# Fitting an antibody to a putative quinol monooxygenase

A histidine on one helix of this putative bacterial quinol monooxygenase sat where both chains of the starting antibody Fv converged. Around it lay leucines, acidic side chains and neighbouring strands.

Target sequence: MSITYSIQFNVRPDQRERFLGLLEGVLDAMRGEPMFHEAVLHRDPADENRFMLYESWEDHDDVLANQLGRPYRQAWHQALDEILA

Starting heavy and light variable domains: VH: QVQLVQSGAEVKKPGSSVKVSCEASGVSISDFTISWVRQAPGQGLEWMGGIDLEDGEINYAQKFQGRVTITADGLTSTVYMELSRLRSEDTAVYFCARTIAYYSGYMRALKIWGQGTMVTVSA VL: DIQMTQSPSSLSASVGDRVTITCRASQSVLIFVNWYQQKPGKAPSLLIFSTTIRKSGVPSRFSGSGSGTDFTLTISSLQPEDFATYYCQQSYSLPSTFGQGTKVEIK

Backbone model:
């Protein structure tokens, strides 16, 4: 029924704080979405700049069609080019 | 910053093969997809195939299936594209490009491009 | 394969003009359209990904819109450095496919 995404991030060391701040903002906003289930950000104990986001949603097609295009994700998506290694 | 540096121009006879290299330099390479795109003189862009460096999954456009081979060497951060049984129509500039896959690969923009490798096929 | 059809194939414009380039997909690609700029002798460079998101460093005069099958790249006030060829690309389905390109020339 629900779908879970596992998303790995390799963050540039000088962008770590920016990454966490922007992602927290997106996570806060998406918790208000009707089809949102949960999200957990994990860090890698062996590499402080490596993270894994597990997030669960009701429907994969809704994520592709609606969620990735939400206005509150735009700053986050634009910043990924600068943030990720 | 990551840069993609490709091997130099090649002149080949019909029926032979060419192997183009694409080396990542700068900060350490991450687990991304490398795609190969070609452009014949005066023509548009044509996606040939790609490799996901995380799991080694390779995809080829059907037009090139059986003639193209994409490989990677993680120790040297180099991806290779080999095109066999060359024809004059294969004369083109060959680009490698790197993406960051997001949400199961659906956001596969080609963000970083190599400089291109001219391959000329003539008798 | 999903075909991407760009319109127009070429156009002539003056500095300061508003330029609109369209791209149609043969079937829905949702929001997964990217736009590239290419100057002669150079590799393409990414302008916009996921239909609307400018790559960092891309001037705000470039904007994208659309969804499903119909997509538009707009240059709000053409600058001398914007004379180039522009390509759309769908990245929804493999093989990824490009539009045939739109050459923007100085008038």
């Amino acid at each position: 029924m629900s779908i879970t995404y596992s998303i790995q991030f390799n963050v540039r060391p000088d962008q770590r704080e920016r990454f966490l701040g922007l992602l927290e903002g997106v996570l806060d906003a998406m918790r208000g979405e009707p089809m949102f289930h949960e999200a957990v950000l994990h860090r890698d104990p062996a590499d402080e700049n490596r993270f894994m986001l597990y997030e669960s949603w009701e429907d994969h097609d809704d994520v592709l069609a609606n969620q990735l295009g939400r206005p509150y994700r735009q700053a986050w998506h634009q910043a990924l080019d600068e943030i990720l290694a | 910053q990551v840069q993609l540096v490709q091997s130099g121009a090649e002149v080949k006879k019909p029926g032979s093969s060419v192997k183009v290299s694409c080396e990542a330099s700068g900060v350490s390479i991450s687990d991304f997809t490398i795609s190969w795109v070609r452009q014949a003189p005066g023509q548009g862009l044509e996606w040939m195939g790609g490799i996901d460096l995380e799991d080694g999954e390779i995809n080829y456009a059907q037009k090139f299936q059986g003639r193209v081979t994409i490989t990677a060497d993680g120790l040297t951060s180099t991806v290779y594209m080999e095109l066999s049984r060359l024809r004059s129509e294969d004369t083109a500039v060959y680009f490698c490009a790197r993406t960051i896959a997001y949400y199961s690969g659906y956001m596969r923009a080609l963000k970083i491009w190599g400089q291109g490798t001219m391959v000329t096929v003539s008798a | 394969d999903i075909q991407m059809t760009q319109s127009p194939s070429s156009l002539s414009a003056s500095v300061g003009d508003r330029v609109t380039i369209t791209c149609r997909a043969s079937q829905s690609v949702l929001i997964f359209v990217n736009w590239y700029q290419q100057k002669p002798g150079k590799a393409p460079s990414l302008l916009i990904f996921s239909t609307t998101i400018r790559k960092s460093g891309v001037p705000s005069r470039f904007s994208g819109s659309g969804s499903g099958t119909d997509f538009t790249l707009t240059i709000s006030s053409l600058q001398p450095e914007d004379f180039a060829t522009y390509y759309c690309q769908q990245s929804y389905s493999l093989p990824s496919t490009f539009g045939q390109g739109t050459k923007v020339e100085i008038k």

That histidine was His77; numbering runs sequentially along each chain, not by an antibody convention. All structures and outcomes here were computed, not measured. Each candidate was built on, and compared with, the working design, the best one so far.

## 1. Heavy-chain position 100

The first candidate put arginine in place of heavy-chain Ile100, a CDR-H3 residue resting against target Leu84. The prediction was an improvement, and this became the working design.

Arginine kept that contact, formed a salt bridge with target Asp81 and hydrogen-bonded to the backbone of Ala85. Its long, positively tipped side chain probably suited this mixed greasy and acidic patch.

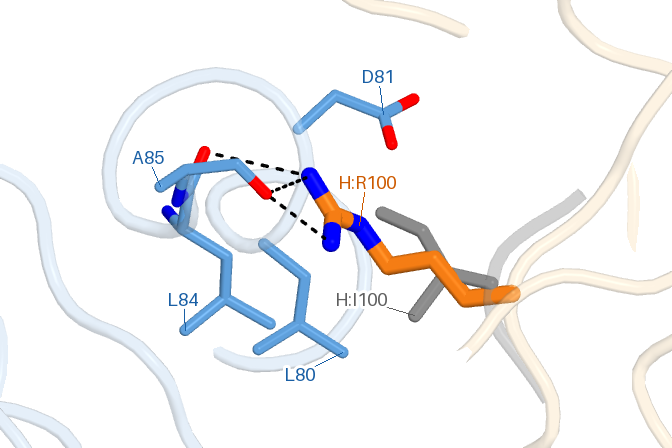
Arginine (orange) in place of heavy-chain Ile100 (gray), with target Leu80, Asp81, Leu84 and Ala85 in blue. Throughout, dashed lines are the polar contacts of just the one model drawn; only those that persist from model to model count as bonds in the text.

## 2. Heavy-chain positions 54, 101 and 103

Serine went in place of heavy-chain Glu54, and phenylalanine in place of both Ala101 and Tyr103. Only Tyr103 had steady contacts, lying against target Tyr5, Ile7 and Leu68 and hydrogen-bonding to Glu55 and Arg73. The result was a superior binder in the model, and all three mutations were kept.

Phe103 gave up the hydrogen bonds but retained the packing and added target Val63, while heavy-chain Asp31 gained a hydrogen bond to target Asn10. Ser54 and Phe101 made no lasting contact. The pocket may favor a nonpolar ring, though no mutation could be credited alone.

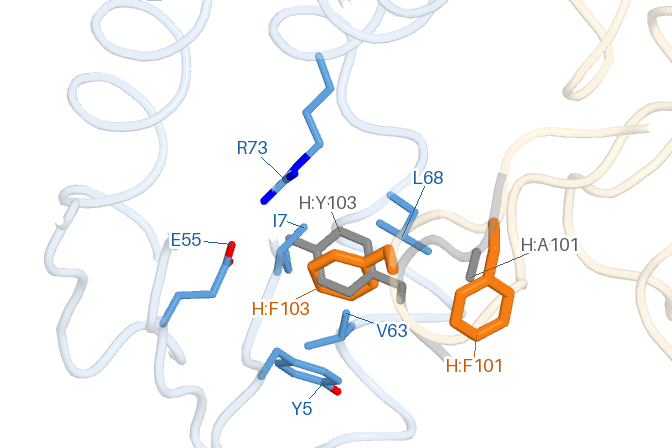
Phenylalanine in place of heavy-chain Tyr103 and Ala101, with target Tyr5, Ile7, Glu55, Val63, Leu68 and Arg73.

## 3. Light-chain position 52

Aspartate went in place of light-chain Thr52, which hydrogen-bonded from CDR-L2 to target Gln74. Predicted binding was impaired, and threonine stayed.

Aspartate made the same bond, so the contacts did not explain the loss.

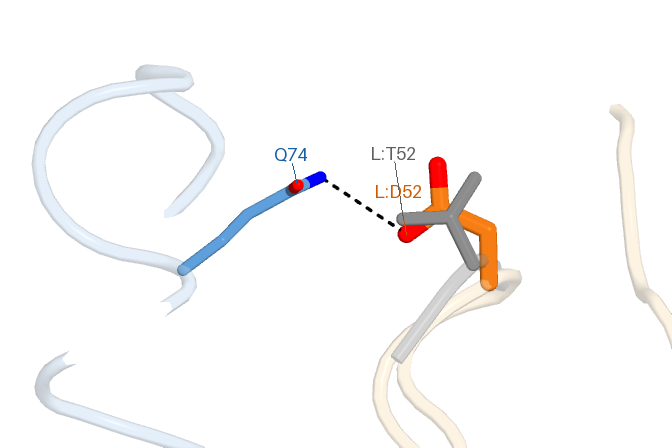
Aspartate in place of light-chain Thr52, beside target Gln74.

## 4. Heavy-chain positions 32, 100 and 103

Tyrosine went in place of heavy-chain Phe32, Arg100 and Phe103. These had respectively grazed target Ala85, bridged to Asp81 and filled the pocket by Tyr5. The variant lost predicted affinity and was dropped.

Tyr103 recovered its hydrogen bonds, but Tyr32 had no stable contact and Tyr100 touched only target Leu80. Light-chain Thr52 also lost its bond to target Gln74. Losing arginine's interactions plausibly contributed.

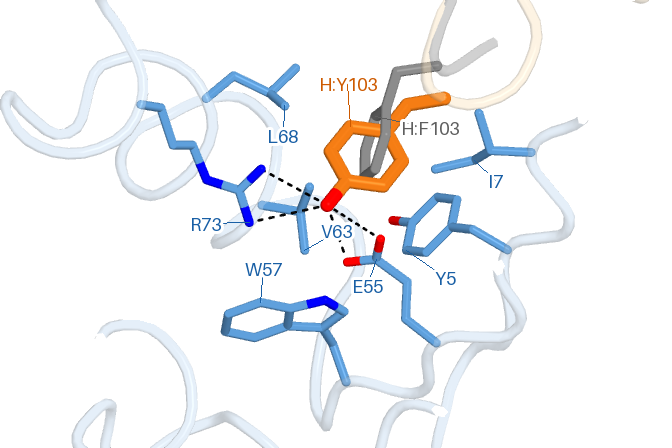
Tyrosine in place of heavy-chain Phe103, with target Tyr5, Ile7, Glu55, Val63, Leu68 and Arg73.

## 5. Heavy-chain 102, light-chain 31 and 32

Glycine went in place of heavy-chain Tyr102, and leucine in place of light-chain Ile31 and Phe32. Tyr102 had contacted target Ile7, Phe9, Trp76, His77 and Leu80; the light-chain pair lay near Leu68. Modelled association was strongly disfavored, and the working design stood.

The antibody could no longer be placed reliably. Removing two aromatic rings probably stripped away much of the packing.

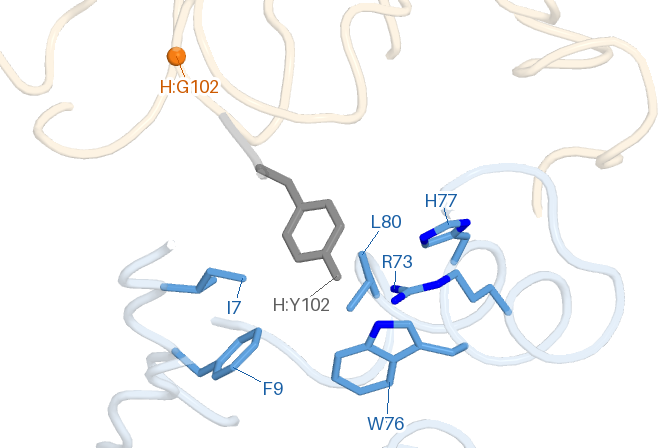
Glycine in place of heavy-chain Tyr102, overlaid on the earlier pose, with target Ile7, Phe9, Trp76, His77 and Leu80.

## 6. Heavy-chain position 99

Valine went in place of heavy-chain Thr99, which had no steady target contact. The computed verdict was favorable, and valine was carried forward.

Valine made no contact either, but its neighbours changed partners. Heavy-chain Tyr102 left target Ile7 and Phe9 and hydrogen-bonded to Asp81, Ser104 bonded to the backbone of target Ser6, and Arg100 lost its salt bridge. Exchanging a hydroxyl for a methyl may have reseated CDR-H3.

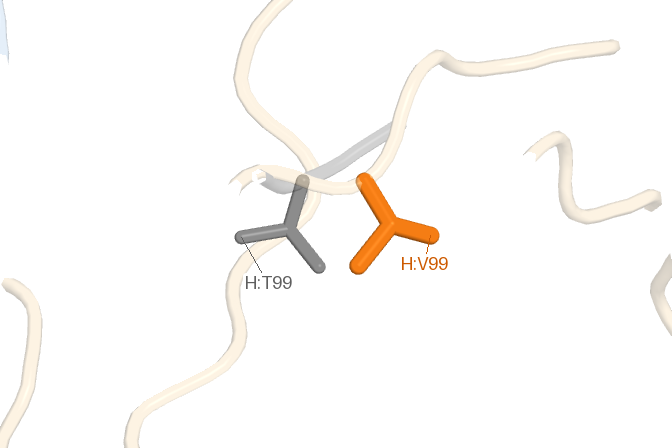
Valine in place of heavy-chain Thr99, with no target residue close enough to draw.

## 7. Heavy-chain position 105

Asparagine went in place of heavy-chain Gly105, a CDR-H3 residue without lasting target contact. The change was predicted to be neutral, so glycine remained.

Asparagine found no partner, and the loop apparently had room for it.

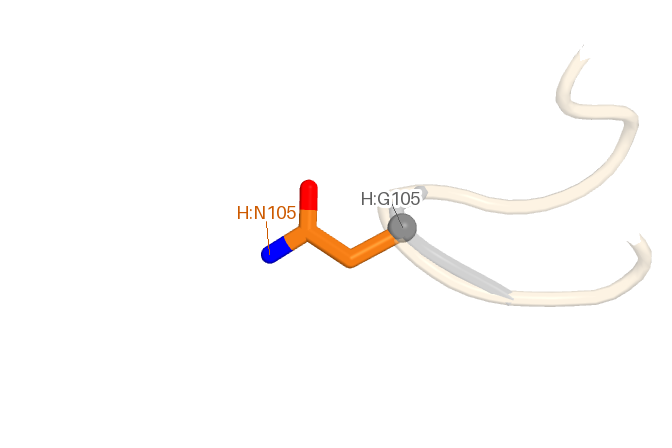
Asparagine in place of heavy-chain Gly105, with no target residue in range.

## 8. Heavy-chain position 55

Asparagine went in place of heavy-chain Asp55, which sat in CDR-H2 without engaging the target. The model gave a roughly equivalent binder, and aspartate stayed.

Asparagine was equally unengaged, suggesting that this charge mattered little. Light-chain Leu30 lost touch with target Ala65 at no evident cost.

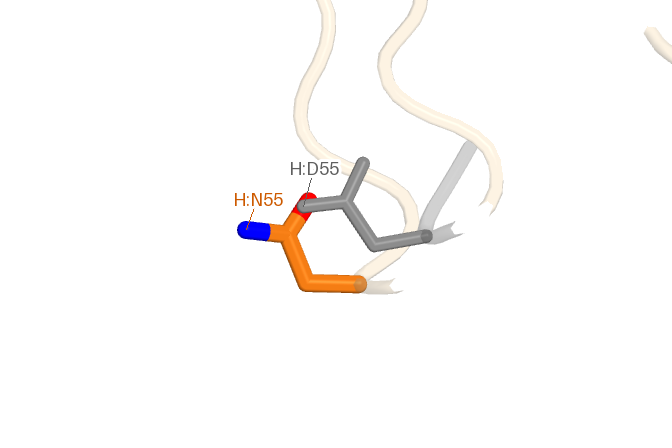
Asparagine in place of heavy-chain Asp55, with no target residue nearby.

## 9. Light-chain position 53

Phenylalanine went in place of light-chain Ile53, which lay along target Gln74, His77 and Gln78. Computed binding weakened, and isoleucine was retained.

The ring kept Gln74 and His77 but lost Gln78. A compact, branched side chain probably followed this helix face better.

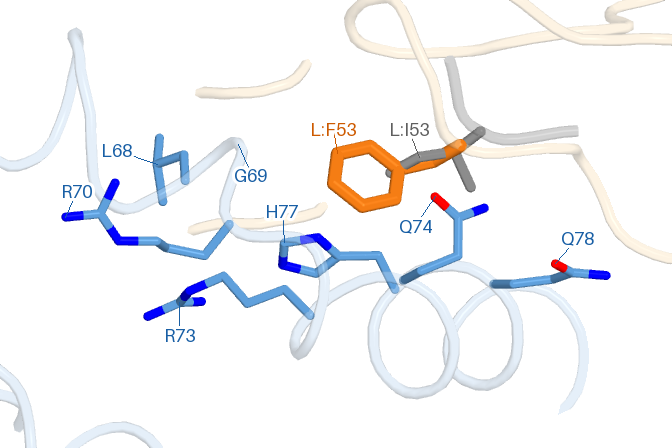
Phenylalanine in place of light-chain Ile53, near target Gln74, His77 and Gln78.

## 10. Heavy-chain position 111

Threonine went in place of heavy-chain Lys111, which formed a salt bridge and a backbone hydrogen bond with target Asp81. The variant gained predicted affinity and became the working design.

Threonine only brushed Asp81, but heavy-chain Arg100 regained its salt bridge there, releasing target Ala85, and Tyr102 picked up target Leu80. Lysine and arginine may have been competing for one carboxylate.

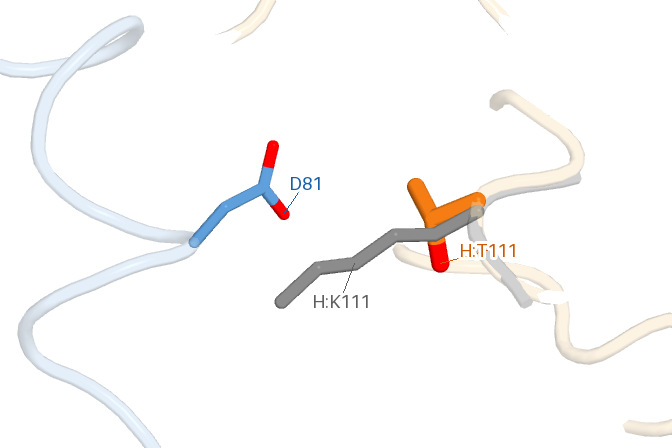
Threonine in place of heavy-chain Lys111, beside target Asp81.

## 11. Heavy-chain position 107

Isoleucine went in place of heavy-chain Met107, which spanned target Leu68 and His77. Association was disfavored in the prediction, so methionine stayed.

Isoleucine reached only Leu68, and heavy-chain Arg100 and Tyr102 both lost packing against target Asp81. Methionine's longer, flexible side chain likely bridged the gap better.

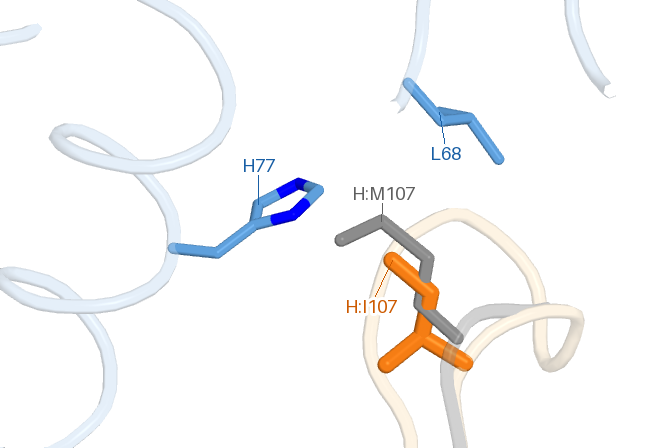
Isoleucine in place of heavy-chain Met107, with target Leu68 and His77.

## 12. Heavy-chain position 104

Histidine went in place of heavy-chain Ser104, which touched target Tyr5 and hydrogen-bonded to the backbone of Ser6. The modelled verdict was neutral, and serine remained.

Histidine traded that bond for contact with target Ile7, while heavy-chain Tyr106 gained a hydrogen bond to target His60. Gains and losses may have cancelled.

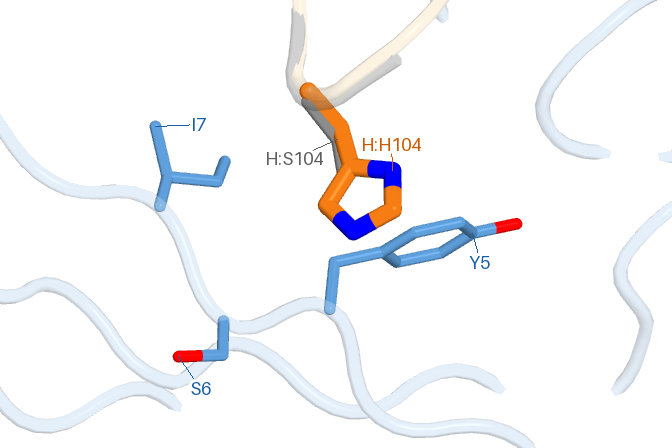
Histidine in place of heavy-chain Ser104, with target Tyr5, Ser6 and Ile7.

## 13. Heavy-chain positions 100, 102 and 103

Alanine went in place of heavy-chain Arg100, arginine in place of Tyr102, and tyrosine in place of Phe103. The first two had held target Asp81, and the third filled the Tyr5 pocket. The prediction was a large setback, and none was kept.

Ala100 and Arg102 made no stable contacts, and Tyr103 lost target Tyr5 and Val63. Moving the positive charge along the loop apparently could not compensate for disturbing these anchors together.

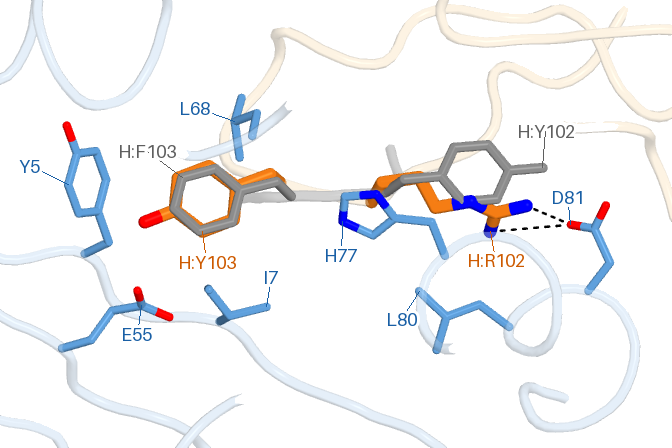
Tyrosine in place of heavy-chain Phe103 and arginine in place of Tyr102, with target Tyr5, Ile7, Glu55, His77 and Asp81.

## 14. Heavy-chain positions 31, 98 and 103

Serine went in place of heavy-chain Asp31, glycine in place of Arg98, and tyrosine in place of Phe103. Asp31 had bonded to target Asn10, Arg98 had skimmed Ala85, and Phe103 occupied its pocket. The model gave a far inferior binder, which was discarded.

Ser31 and Gly98 lacked steady contacts, Tyr103 bonded to target Arg73 but lost Val63, and heavy-chain Tyr102 let go of target Asp81. Glycine at the base of CDR-H3 may have loosened the loop, though its effect was not isolated.

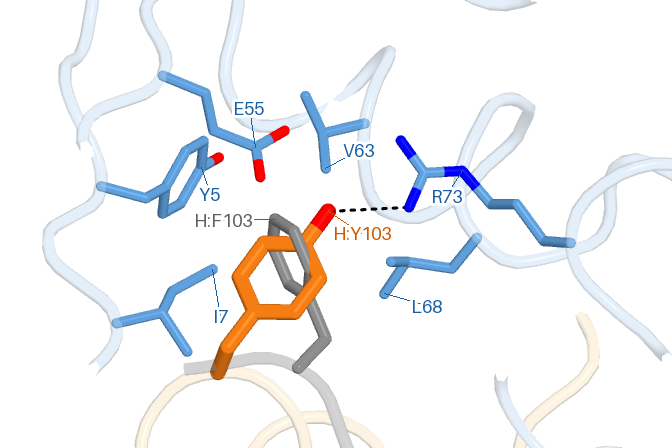
Tyrosine in place of heavy-chain Phe103, among target Tyr5, Ile7, Glu55, Val63, Leu68 and Arg73.

## 15. Heavy-chain 102, light-chain 52 and 54

Threonine went in place of heavy-chain Tyr102, glutamine in place of light-chain Thr52, and leucine in place of light-chain Arg54. Tyr102 had covered target His77, Leu80 and Asp81, Thr52 grazed Gln74, and Arg54 made a backbone hydrogen bond with Gln78. Predicted binding was severely impaired, and the working design stood.

The light-chain contacts survived, but Thr102 reached only Leu80, making the missing ring the likeliest cause.

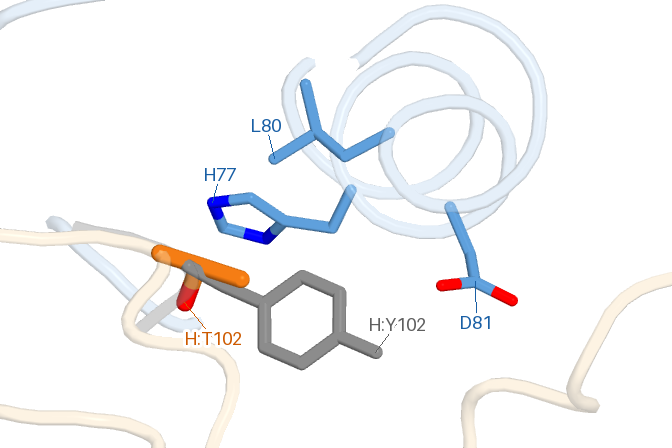
Threonine in place of heavy-chain Tyr102, with target His77, Leu80 and Asp81.

## 16. Heavy-chain position 100

Lysine went in place of heavy-chain Arg100, the salt-bridge partner of target Asp81. The variant lost computed affinity, so arginine stayed.

Lysine made only glancing contact with Asp81 and Leu84. Charge alone seemed insufficient; arginine's longer reach and broad guanidinium group probably fitted better.

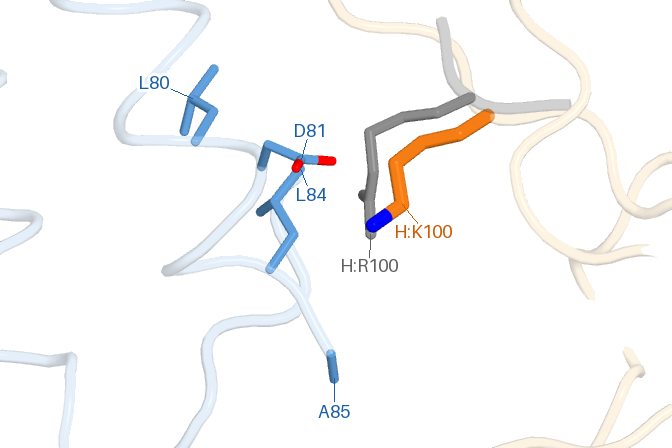
Lysine in place of heavy-chain Arg100, with target Leu80, Asp81, Leu84 and Ala85.

## 17. Heavy-chain 102 and 104, light-chain 54

Phenylalanine went in place of heavy-chain Tyr102, glycine in place of heavy-chain Ser104, and leucine in place of light-chain Arg54. The old residues had hydrogen-bonded to target Asp81, Ser6 and Gln78, respectively. Predicted association was on par with the working design, which was retained.

Phe102 still covered target His77, Leu80 and Asp81 without the hydrogen bond, Gly104 just reached Ile7, and Leu54 kept its backbone bond. Heavy-chain Arg100 gained bonds to the backbone of target Leu84 and Ala85 but approached the like-charged Arg12. The ring at 102 probably mattered more than its hydroxyl.

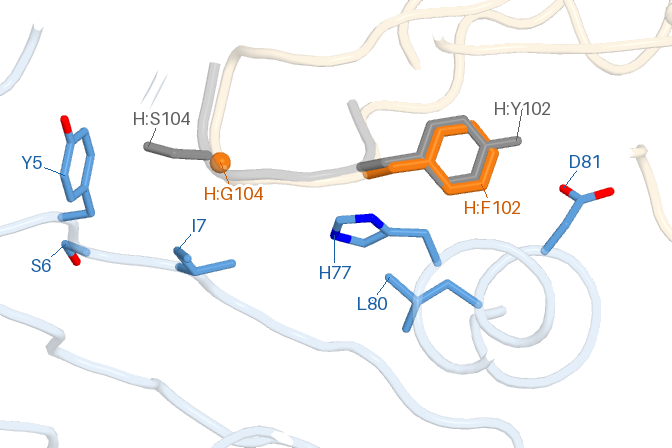
Phenylalanine in place of heavy-chain Tyr102 and glycine in place of Ser104, with target Tyr5, Ser6, Ile7, His77, Leu80 and Asp81.

## What this target wants

Candidate 10 was the best overall, with a confidently modelled interface and far better predicted binding than the start. It carried heavy-chain Ser54, Val99, Arg100, Phe101, Phe103 and Thr111, with the light chain unchanged.

Final sequences: VH: QVQLVQSGAEVKKPGSSVKVSCEASGVSISDFTISWVRQAPGQGLEWMGGIDLSDGEINYAQKFQGRVTITADGLTSTVYMELSRLRSEDTAVYFCARVRFYFSGYMRALTIWGQGTMVTVSA VL: DIQMTQSPSSLSASVGDRVTITCRASQSVLIFVNWYQQKPGKAPSLLIFSTTIRKSGVPSRFSGSGSGTDFTLTISSLQPEDFATYYCQQSYSLPSTFGQGTKVEIK

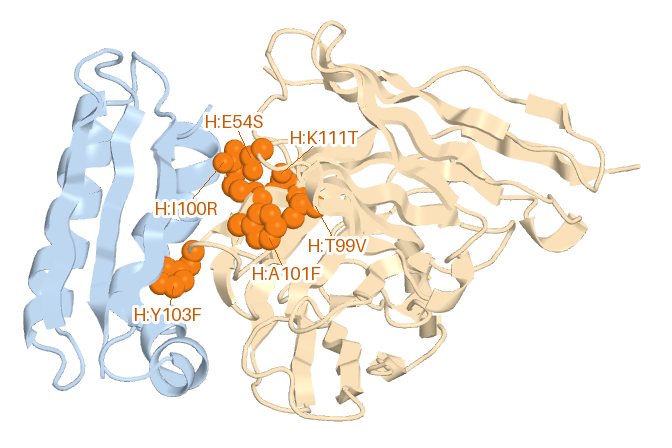
The final complex, target pale blue and antibody pale orange, with side chains that differ from the start as orange spheres.

The predictions favored an interface led by heavy-chain CDR-H3: arginine at 100 for target Asp81, an aromatic ring at 102 over His77 and Leu80, and methionine at 107 between Leu68 and His77. Phenylalanine at 103 fitted among target Tyr5, Ile7, Val63 and Leu68, though it was never compared with tyrosine alone. Valine at 99 and threonine at 111 appeared to help indirectly.

On the light chain, hydrophobic Leu30, Ile31 and Phe32 covered the patch around target Leu64 and Leu68, while Ile53 followed the His77 helix. The predictions argued against aspartate at light-chain 52, phenylalanine at light-chain 53, lysine at heavy-chain 100 or 111, and isoleucine at heavy-chain 107. Every combination that removed the ring at heavy-chain 102 was predicted to bind far worse.